Our target is a muconolactone isomerase domain-containing protein from Actinomycetes.

Target sequence: MRTMLVIHMDTQKASRMIDNNEMAQFMQSALERLRPEAAYFGPHGGARTAFVVIDLEEPSQLPSITEPFFSQLGATIEMFPVMTADDVRTGLQQLASS

Starting minibinder: ETKKEELQKKAKEVLEEIESSKEPPIFLAFLLWLRYLGIDDDDESGVFAVVEVVGGKVKIYVFEN

The two are predicted to dock like this:
């Protein structure tokens, strides 16, 4: 299922990981797990925020995906399903045939 | 003005580094955004950057509130 992750970062913890050269390896491991189709980086609610689109196949994947962000970055994560334009068309066709 | 021009110059430098690198674009875009393009450093200006990574292509937009 296509899922948006909104990752709100703690500024001091993120800066410390960059300064200690830990962020590069952290992100390499995270990208291997997430395999995002798209990502957006910018401010949201006054904080550095990453918006990452992934395919969440099973809810049991969530601990492996989210715990490194919680424990290492002190992040807050929001998540919700998203649709492409094609998904919307398909859903509206299904609705009309019900 | 001057803050927006400085951020635009920095954004251009970041894009050039990403395009010349063998590292995955999303990886470098994230790290360089965190280090050089983030808003938390003293942001009273209302000037900020947004980074987009889709299909291995990176774009950076600079805004002024």
């Amino acid at each position: 299922m296509r899922t948006m992750l909104v990752i709100h970062m703690d500024t001091q913890k993120a800066s410390r990981m960059i300064d200690n050269n830990e962020m590069a390896q952290f992100m390499q491991s995270a990208l291997e797990r997430l395999r995002p189709e798209a990502a957006y980086f910018g401010p949201h609610g006054g904080a550095r925020t990453a918006f990452v689109v992934i395919d969440l196949e099973e809810p049991s994947q969530l601990p492996s995906i989210t715990e490194p962000f919680f424990s290492q970055l002190g992040a807050t994560i929001e998540m919700f399903p998203v649709m492409t334009a094609d998904d919307v068309r398909t859903g509206l066709q299904q609705l009309a045939s019900s | 003005e001057t803050k927006k021009e400085e951020l635009q110059k920095k954004a251009k430098e970041v894009l050039e580094e990403i395009e010349s690198s063998k590292e995955p674009p999303i990886f470098l875009a994230f790290l360089l955004w965190l280090r050089y393009l983030g808003i938390d450093d003293d942001d009273e200006s209302g000037v900020f950057a947004v980074v987009e990574v889709v299909g291995g292509k990176v774009k950076i937009y600079v805004f002024e509130n």

Every structure and outcome here comes from a prediction model rather than a measurement, so real binding may differ.

We begin with three changes in the binder's second helix: I26Y, F30N and R35L. I26 rests against the target's L31, P36 and A39, F30 sits among its M9, M23, M27 and F41, and R35 grazes its I18. The result is a far poorer predicted binder, so the starting design remains the baseline, the best design so far, on which each round builds. The variant cannot be placed reliably. A polar asparagine probably suits that greasy pocket badly, but any of the three changes could contribute.

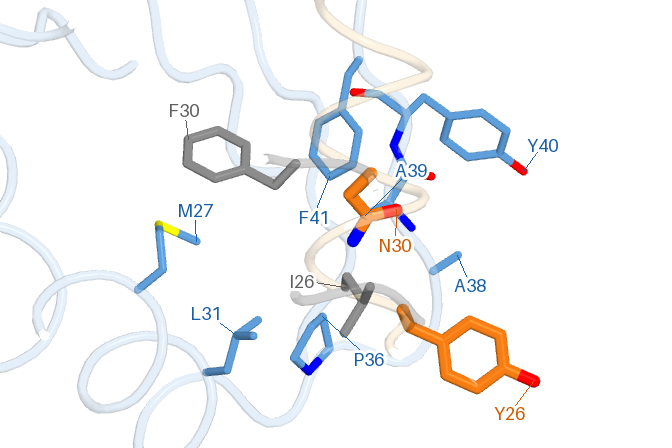
F30N and I26Y overlaid on the baseline's pose, with old side chains gray, new ones orange and target residues, including M27, L31 and F41, blue. These views use one predicted model apiece and draw its polar contacts as dashes; some don't hold up in repeat predictions, and the text doesn't count them.

Round two makes a single change, R35V, at the arginine that brushes target I18. This too is a much poorer predicted binder, with no dependable position on the target. So faint a contact does not explain the loss; perhaps valine, which branches close to the backbone, unsettles the helix.

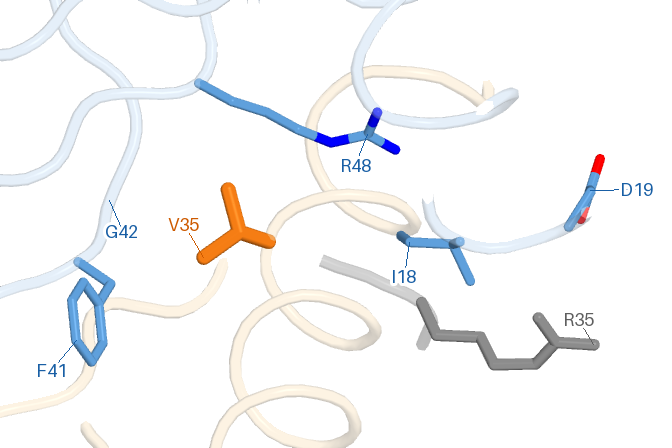
R35V overlaid on the baseline's pose, with target I18, D19 and R48.

Next comes F27P, in the same helix, where the phenylalanine lies against A24, M27, Q28 and L31 of a target helix. We get a poorer predicted binder. Proline keeps only target Q28 and L31, while binder L31 loses target M23 and binder W33 loses target T49. Proline lacks the backbone hydrogen that helices use for bonding, so a distortion may spread to its neighbours.

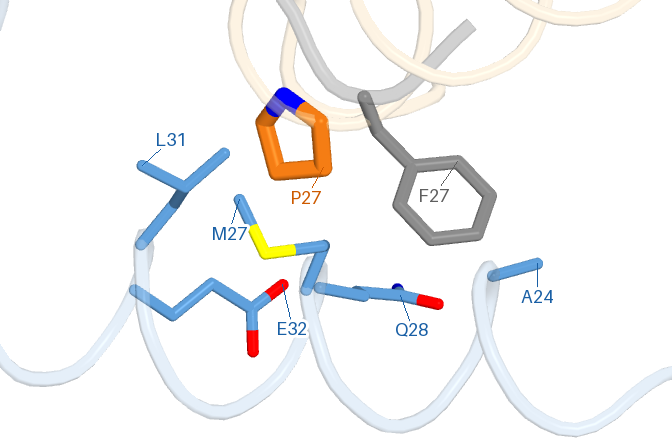
F27P beside target A24, M27, Q28 and L31.

Round four pairs L31D with I39Y. The binder's L31, on the second helix, touches target M23 and A24, and I39, in the following loop, touches target P43 and G46. The pair makes a far poorer predicted binder. Aspartate retains only A24, tyrosine moves to target R48, and binder W33 again loses target T49. A charge beside methionine is plausibly costly, though the tyrosine may share the blame.

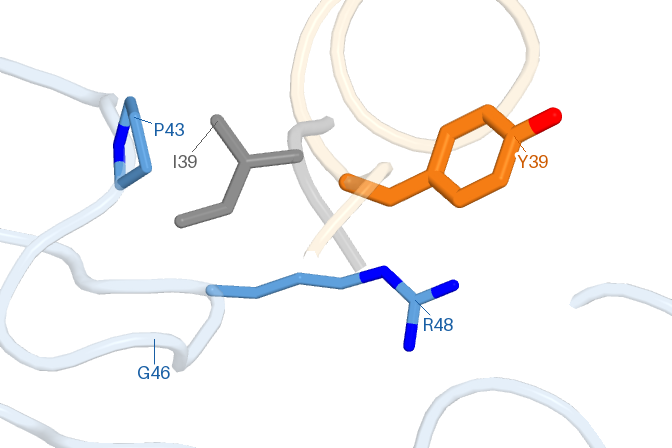
I39Y with target P43, G46 and R48.

Now consider L31A, F48M and V54A. Binder L31 meets target M23 and A24; on the binder's first strand, F48 leans on target P43, and V54 skims target E37, A38 and Y40. This is a much poorer predicted binder, and its placement is uncertain. All three changes trim hydrophobic side chains, which might weaken either the interface or the binder's own fold.

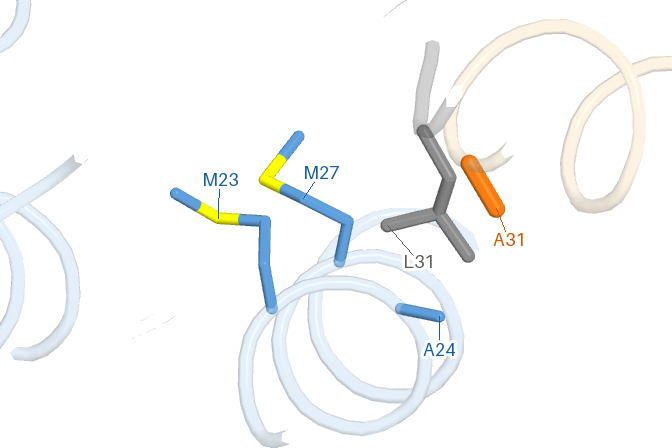
L31A near target M23, A24 and M27.

Round six brings D41E, F48Y and E52Q. D41, in the loop, has no consistent partner, while the strand residues F48 and E52 touch target P43 and Y40, respectively. As a predicted binder it is about level with the baseline, which we keep. Y48 and Q52 hold the same partners, E41 still has none, and binder I39 gains target A47. These substitutions largely preserve shape, which may be why so little changes.

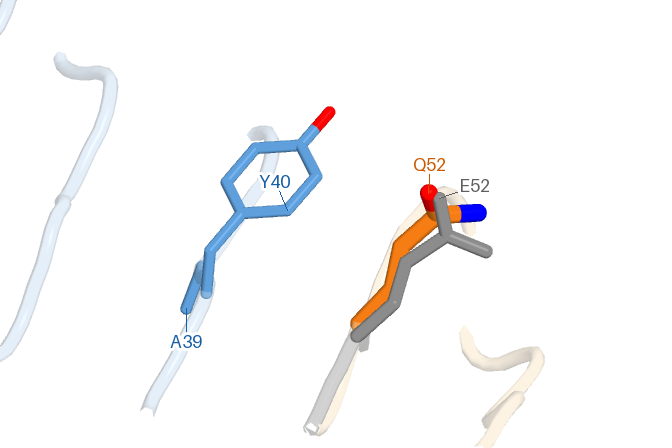
E52Q alongside target A39 and Y40.

Back on the second helix, we have L31P and L34Y. Both leucines contact target M23, with the first also reaching A24 and the second I18. Out comes a far poorer predicted binder, with no trustworthy pose. Proline may break the helix, or tyrosine may crowd a site that fits leucine; this round cannot separate the two.

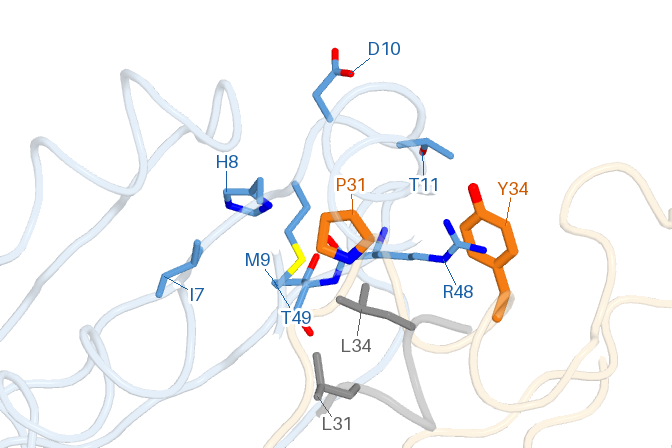
L34Y and L31P overlaid on the baseline's pose, with target M9, T11, R48 and T49.

Round eight is F30L alone, replacing the ring that sits among target M9, M23, M27 and F41. That one change gives a much poorer predicted binder, whose contacts cannot be read with confidence. Leucine is still hydrophobic, so greasiness alone seems insufficient. Methionines and aromatic rings both pack well against a flat ring, and leucine probably fills this space less completely.

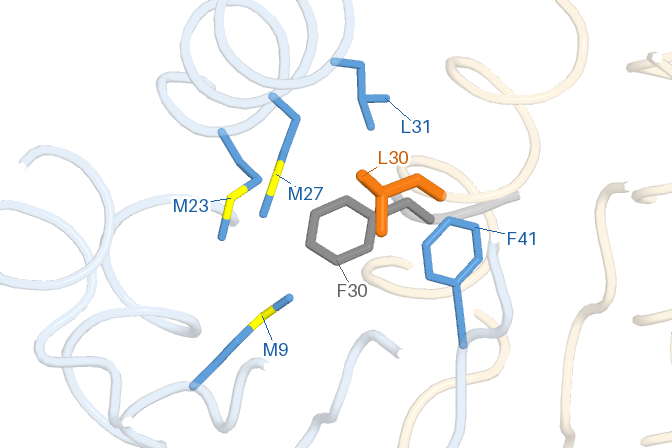
F30L among target M9, M23, M27 and F41.

In round nine, F30I alters the same pocket residue, and V54D alters the strand valine that lightly meets target E37, A38 and Y40. Again we have a far poorer predicted binder without a settled pose. Isoleucine likely shares leucine's shortcoming, and aspartate could also be repelled by target E37.

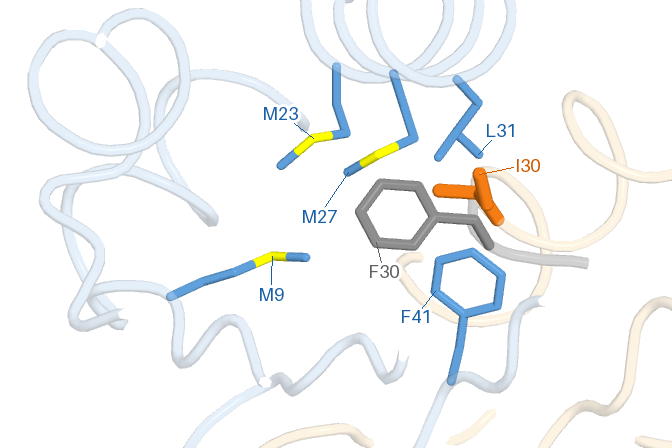
F30I with target M9, M23, M27 and F41.

Round ten combines E19N, W33F and I39Y. E19, on the first helix, makes no lasting target contact. W33, on the second, spans target F41, G42, R48 and T49, and the loop's I39 touches target P43 and G46. Together they yield a much poorer predicted binder that cannot be positioned with confidence. Phenylalanine may cover too little of tryptophan's broad footprint, but I39Y was also part of an earlier loss.

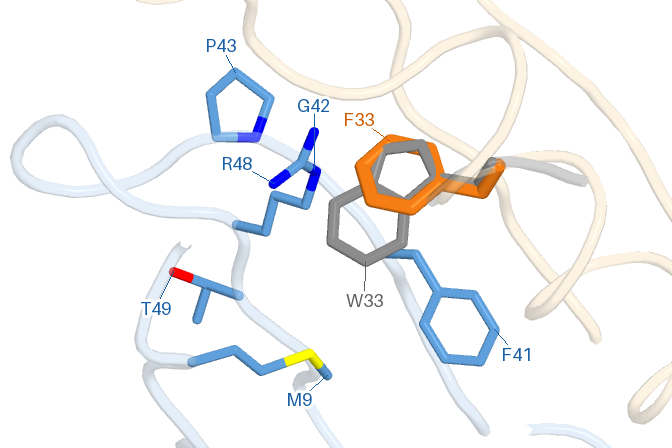
W33F against target F41, G42, R48 and T49.

Next, F30L in the methionine-lined pocket is joined by E52I, at the strand glutamate lying against target Y40. The variant is a far poorer predicted binder, and its pose is unresolved. F30L was enough for a large loss by itself, so we learn only that isoleucine at 52 does not rescue it.

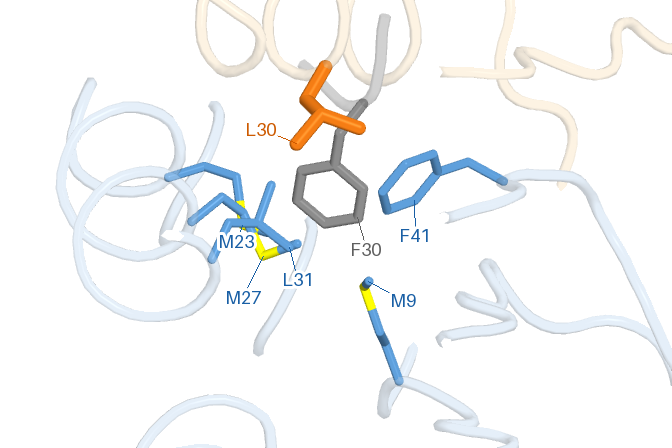
F30L surrounded by target M9, M23, M27, L31 and F41.

Round twelve changes two rings a helical turn apart, with F27Q and F30M. F27 covers target A24, M27, Q28 and L31, and F30 shares M27 while reaching target M9, M23 and F41. This leaves a much poorer predicted binder, with no reliable contacts to inspect. Flexible methionine and polar glutamine probably cannot reproduce the firm hydrophobic surface that was there.

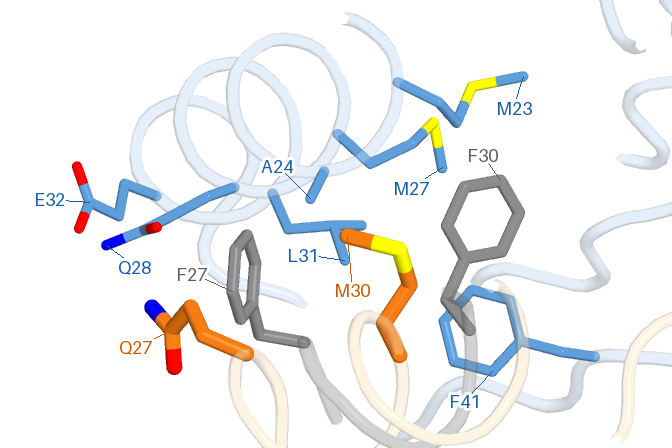
F30M and F27Q with target M23, M27, Q28 and F41.

Then come F30H, at the residue facing target F41 and the three methionines, and D40E, at a loop aspartate just within reach of target T11 and R48. The design is a far poorer predicted binder, and where it sits is unclear. Histidine is flat and aromatic, but it may be too small and polar for this pocket. The effect of D40E is not isolated.

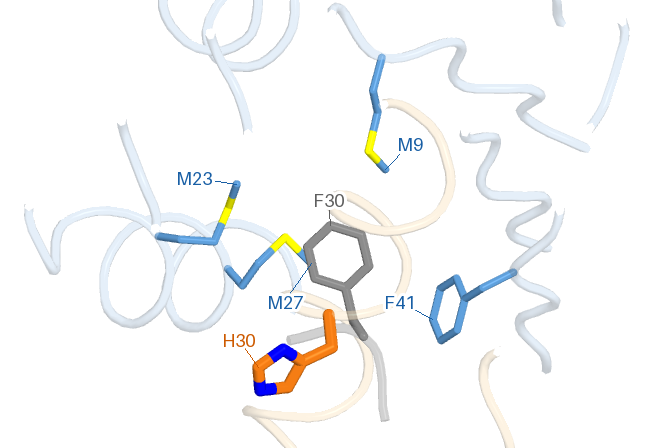
F30H overlaid on the baseline's pose, with target M9, M23, M27 and F41.

Round fourteen is F27L, at the helix position that touches target A24, M27, Q28 and L31. It is a better predicted binder and becomes the baseline. Leucine gives up A24 but keeps the other three, and binder V54 now rests against target A38. Unlike proline, leucine favors a helix and retains M27; being smaller than phenylalanine, it may also let the binder settle more snugly.

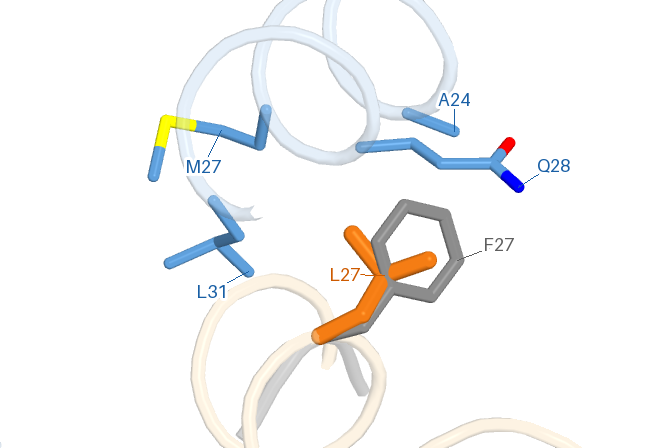
F27L beside target A24, M27, Q28 and L31.

With L27 carried forward, we take F30W and W33T. F30 occupies its usual pocket, and W33 now touches target M9 as well as F41, G42, R48 and T49. What emerges is a much poorer predicted binder with no convincing placement. Tryptophan might overfill the first site, while threonine could leave the second mostly bare.

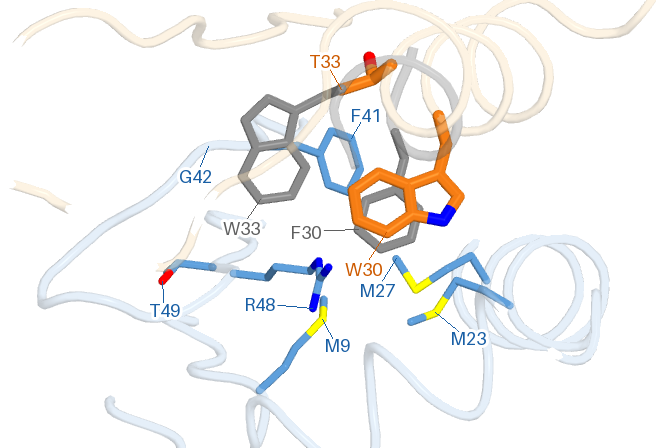
F30W and W33T with target M9, M23, M27, F41 and R48.

Round sixteen pairs I39G in the loop with F48Y on the strand. In this baseline, both old residues touch target P43. The combination is a better predicted binder, and both changes join the baseline. Tyrosine stays against P43, while glycine leaves it and brushes target R48. Glycine's flexibility may help the loop turn toward that arginine. F48Y appeared earlier in a neutral round, but neither change has been tried alone.

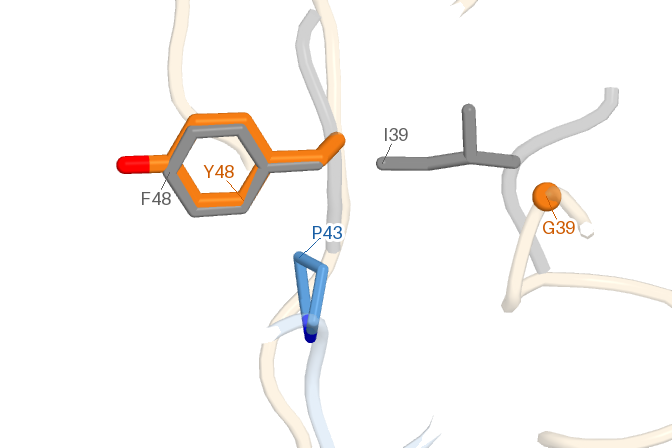
I39G and F48Y with target P43.

On that design we make E1M, G38A and E44D, all in loops. Neither glutamate has a regular target partner, and G38 only grazes target R48. This gives a better predicted binder, so all three enter the baseline. M1 and D44 still make no steady contact, but the new alanine sits against R48. Its methyl group may offer a small surface for arginine's long side chain, although the other changes could matter too.

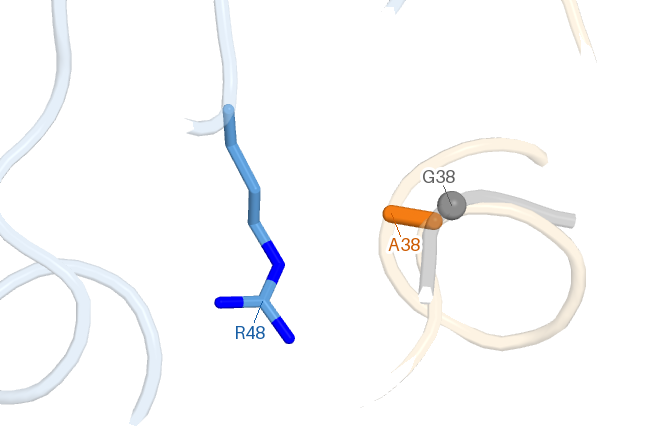
G38A next to target R48.

Round eighteen makes the single change F30E, at the ring enclosed by target M9, M23, M27 and F41. It is a far poorer predicted binder than the updated baseline, and no pose can be trusted. The likely cost is losing the ring and burying a negative charge among side chains that cannot compensate for it.

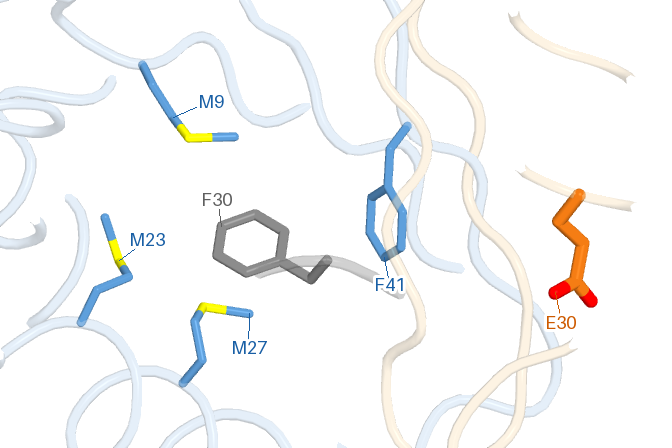
F30E overlaid on the baseline's pose, with target M9, M23, M27 and F41.

Round nineteen combines F30M, A38I and A49V. F30 fills the same pocket, the binder's loop residue A38 contacts target R48, and A49, on the strand, skims target F41, G42 and P43. We get a much poorer predicted binder of uncertain placement. Losing phenylalanine is the likeliest cause, given the other variants at 30, though bulkier replacements for the alanines could add crowding.

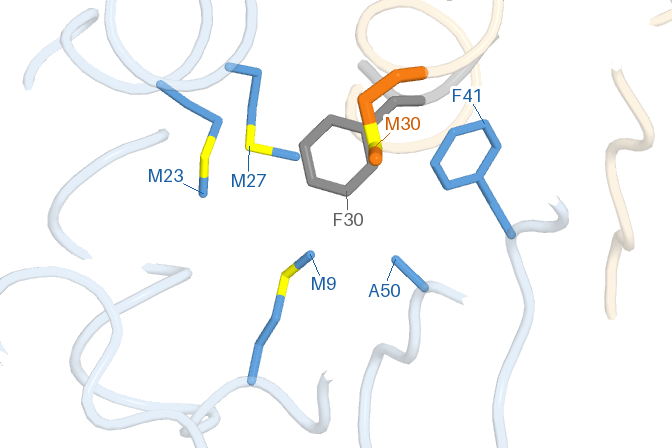
F30M among target M9, M23, M27, F41 and A50.

The best design overall is therefore the one from round seventeen. It carries E1M, F27L, G38A, I39G, E44D and F48Y, and it is a far better predicted binder than the start, with a confidently modelled interface.

Final sequence: MTKKEELQKKAKEVLEEIESSKEPPILLAFLLWLRYLAGDDDDDSGVYAVVEVVGGKVKIYVFEN

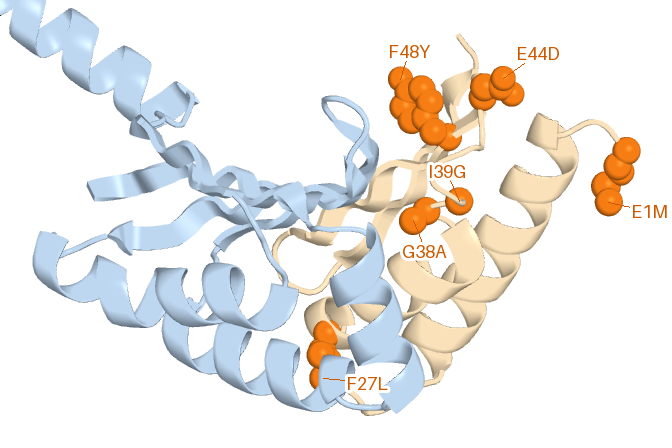
The whole final complex, with the target pale blue, the binder pale orange and side chains that differ from the start as orange spheres.

So what does this target want? The predictions favor a hydrophobic helix face centred on binder F30, among target M9, M23, M27 and F41. Beside it, W33 spreads its broad ring over target M9, F41, G42 and R48. Medium-sized aliphatic side chains complete the face: I26 against target L31 and A39, L27 against target M27, Q28 and L31, and the binder's L31 and L34 around target M23.

They also favor a paired strand, with binder V51 and V53 making backbone hydrogen bonds to target F41 and A39, while Y48, E52 and V54 meet target P43, Y40 and A38, respectively. In the loop, the favored design puts small residues and an acid around target R48: binder A38 rests against it, G39 hydrogen-bonds to it through the backbone, and D41 forms a salt bridge with it while hydrogen-bonding to target T11.

Above all, the predictions argue against replacing F30. They also disfavor proline in the contact helix and valine at 35 and, on the weaker evidence of combined changes, shrinking W33 or making binder position 31 small or charged.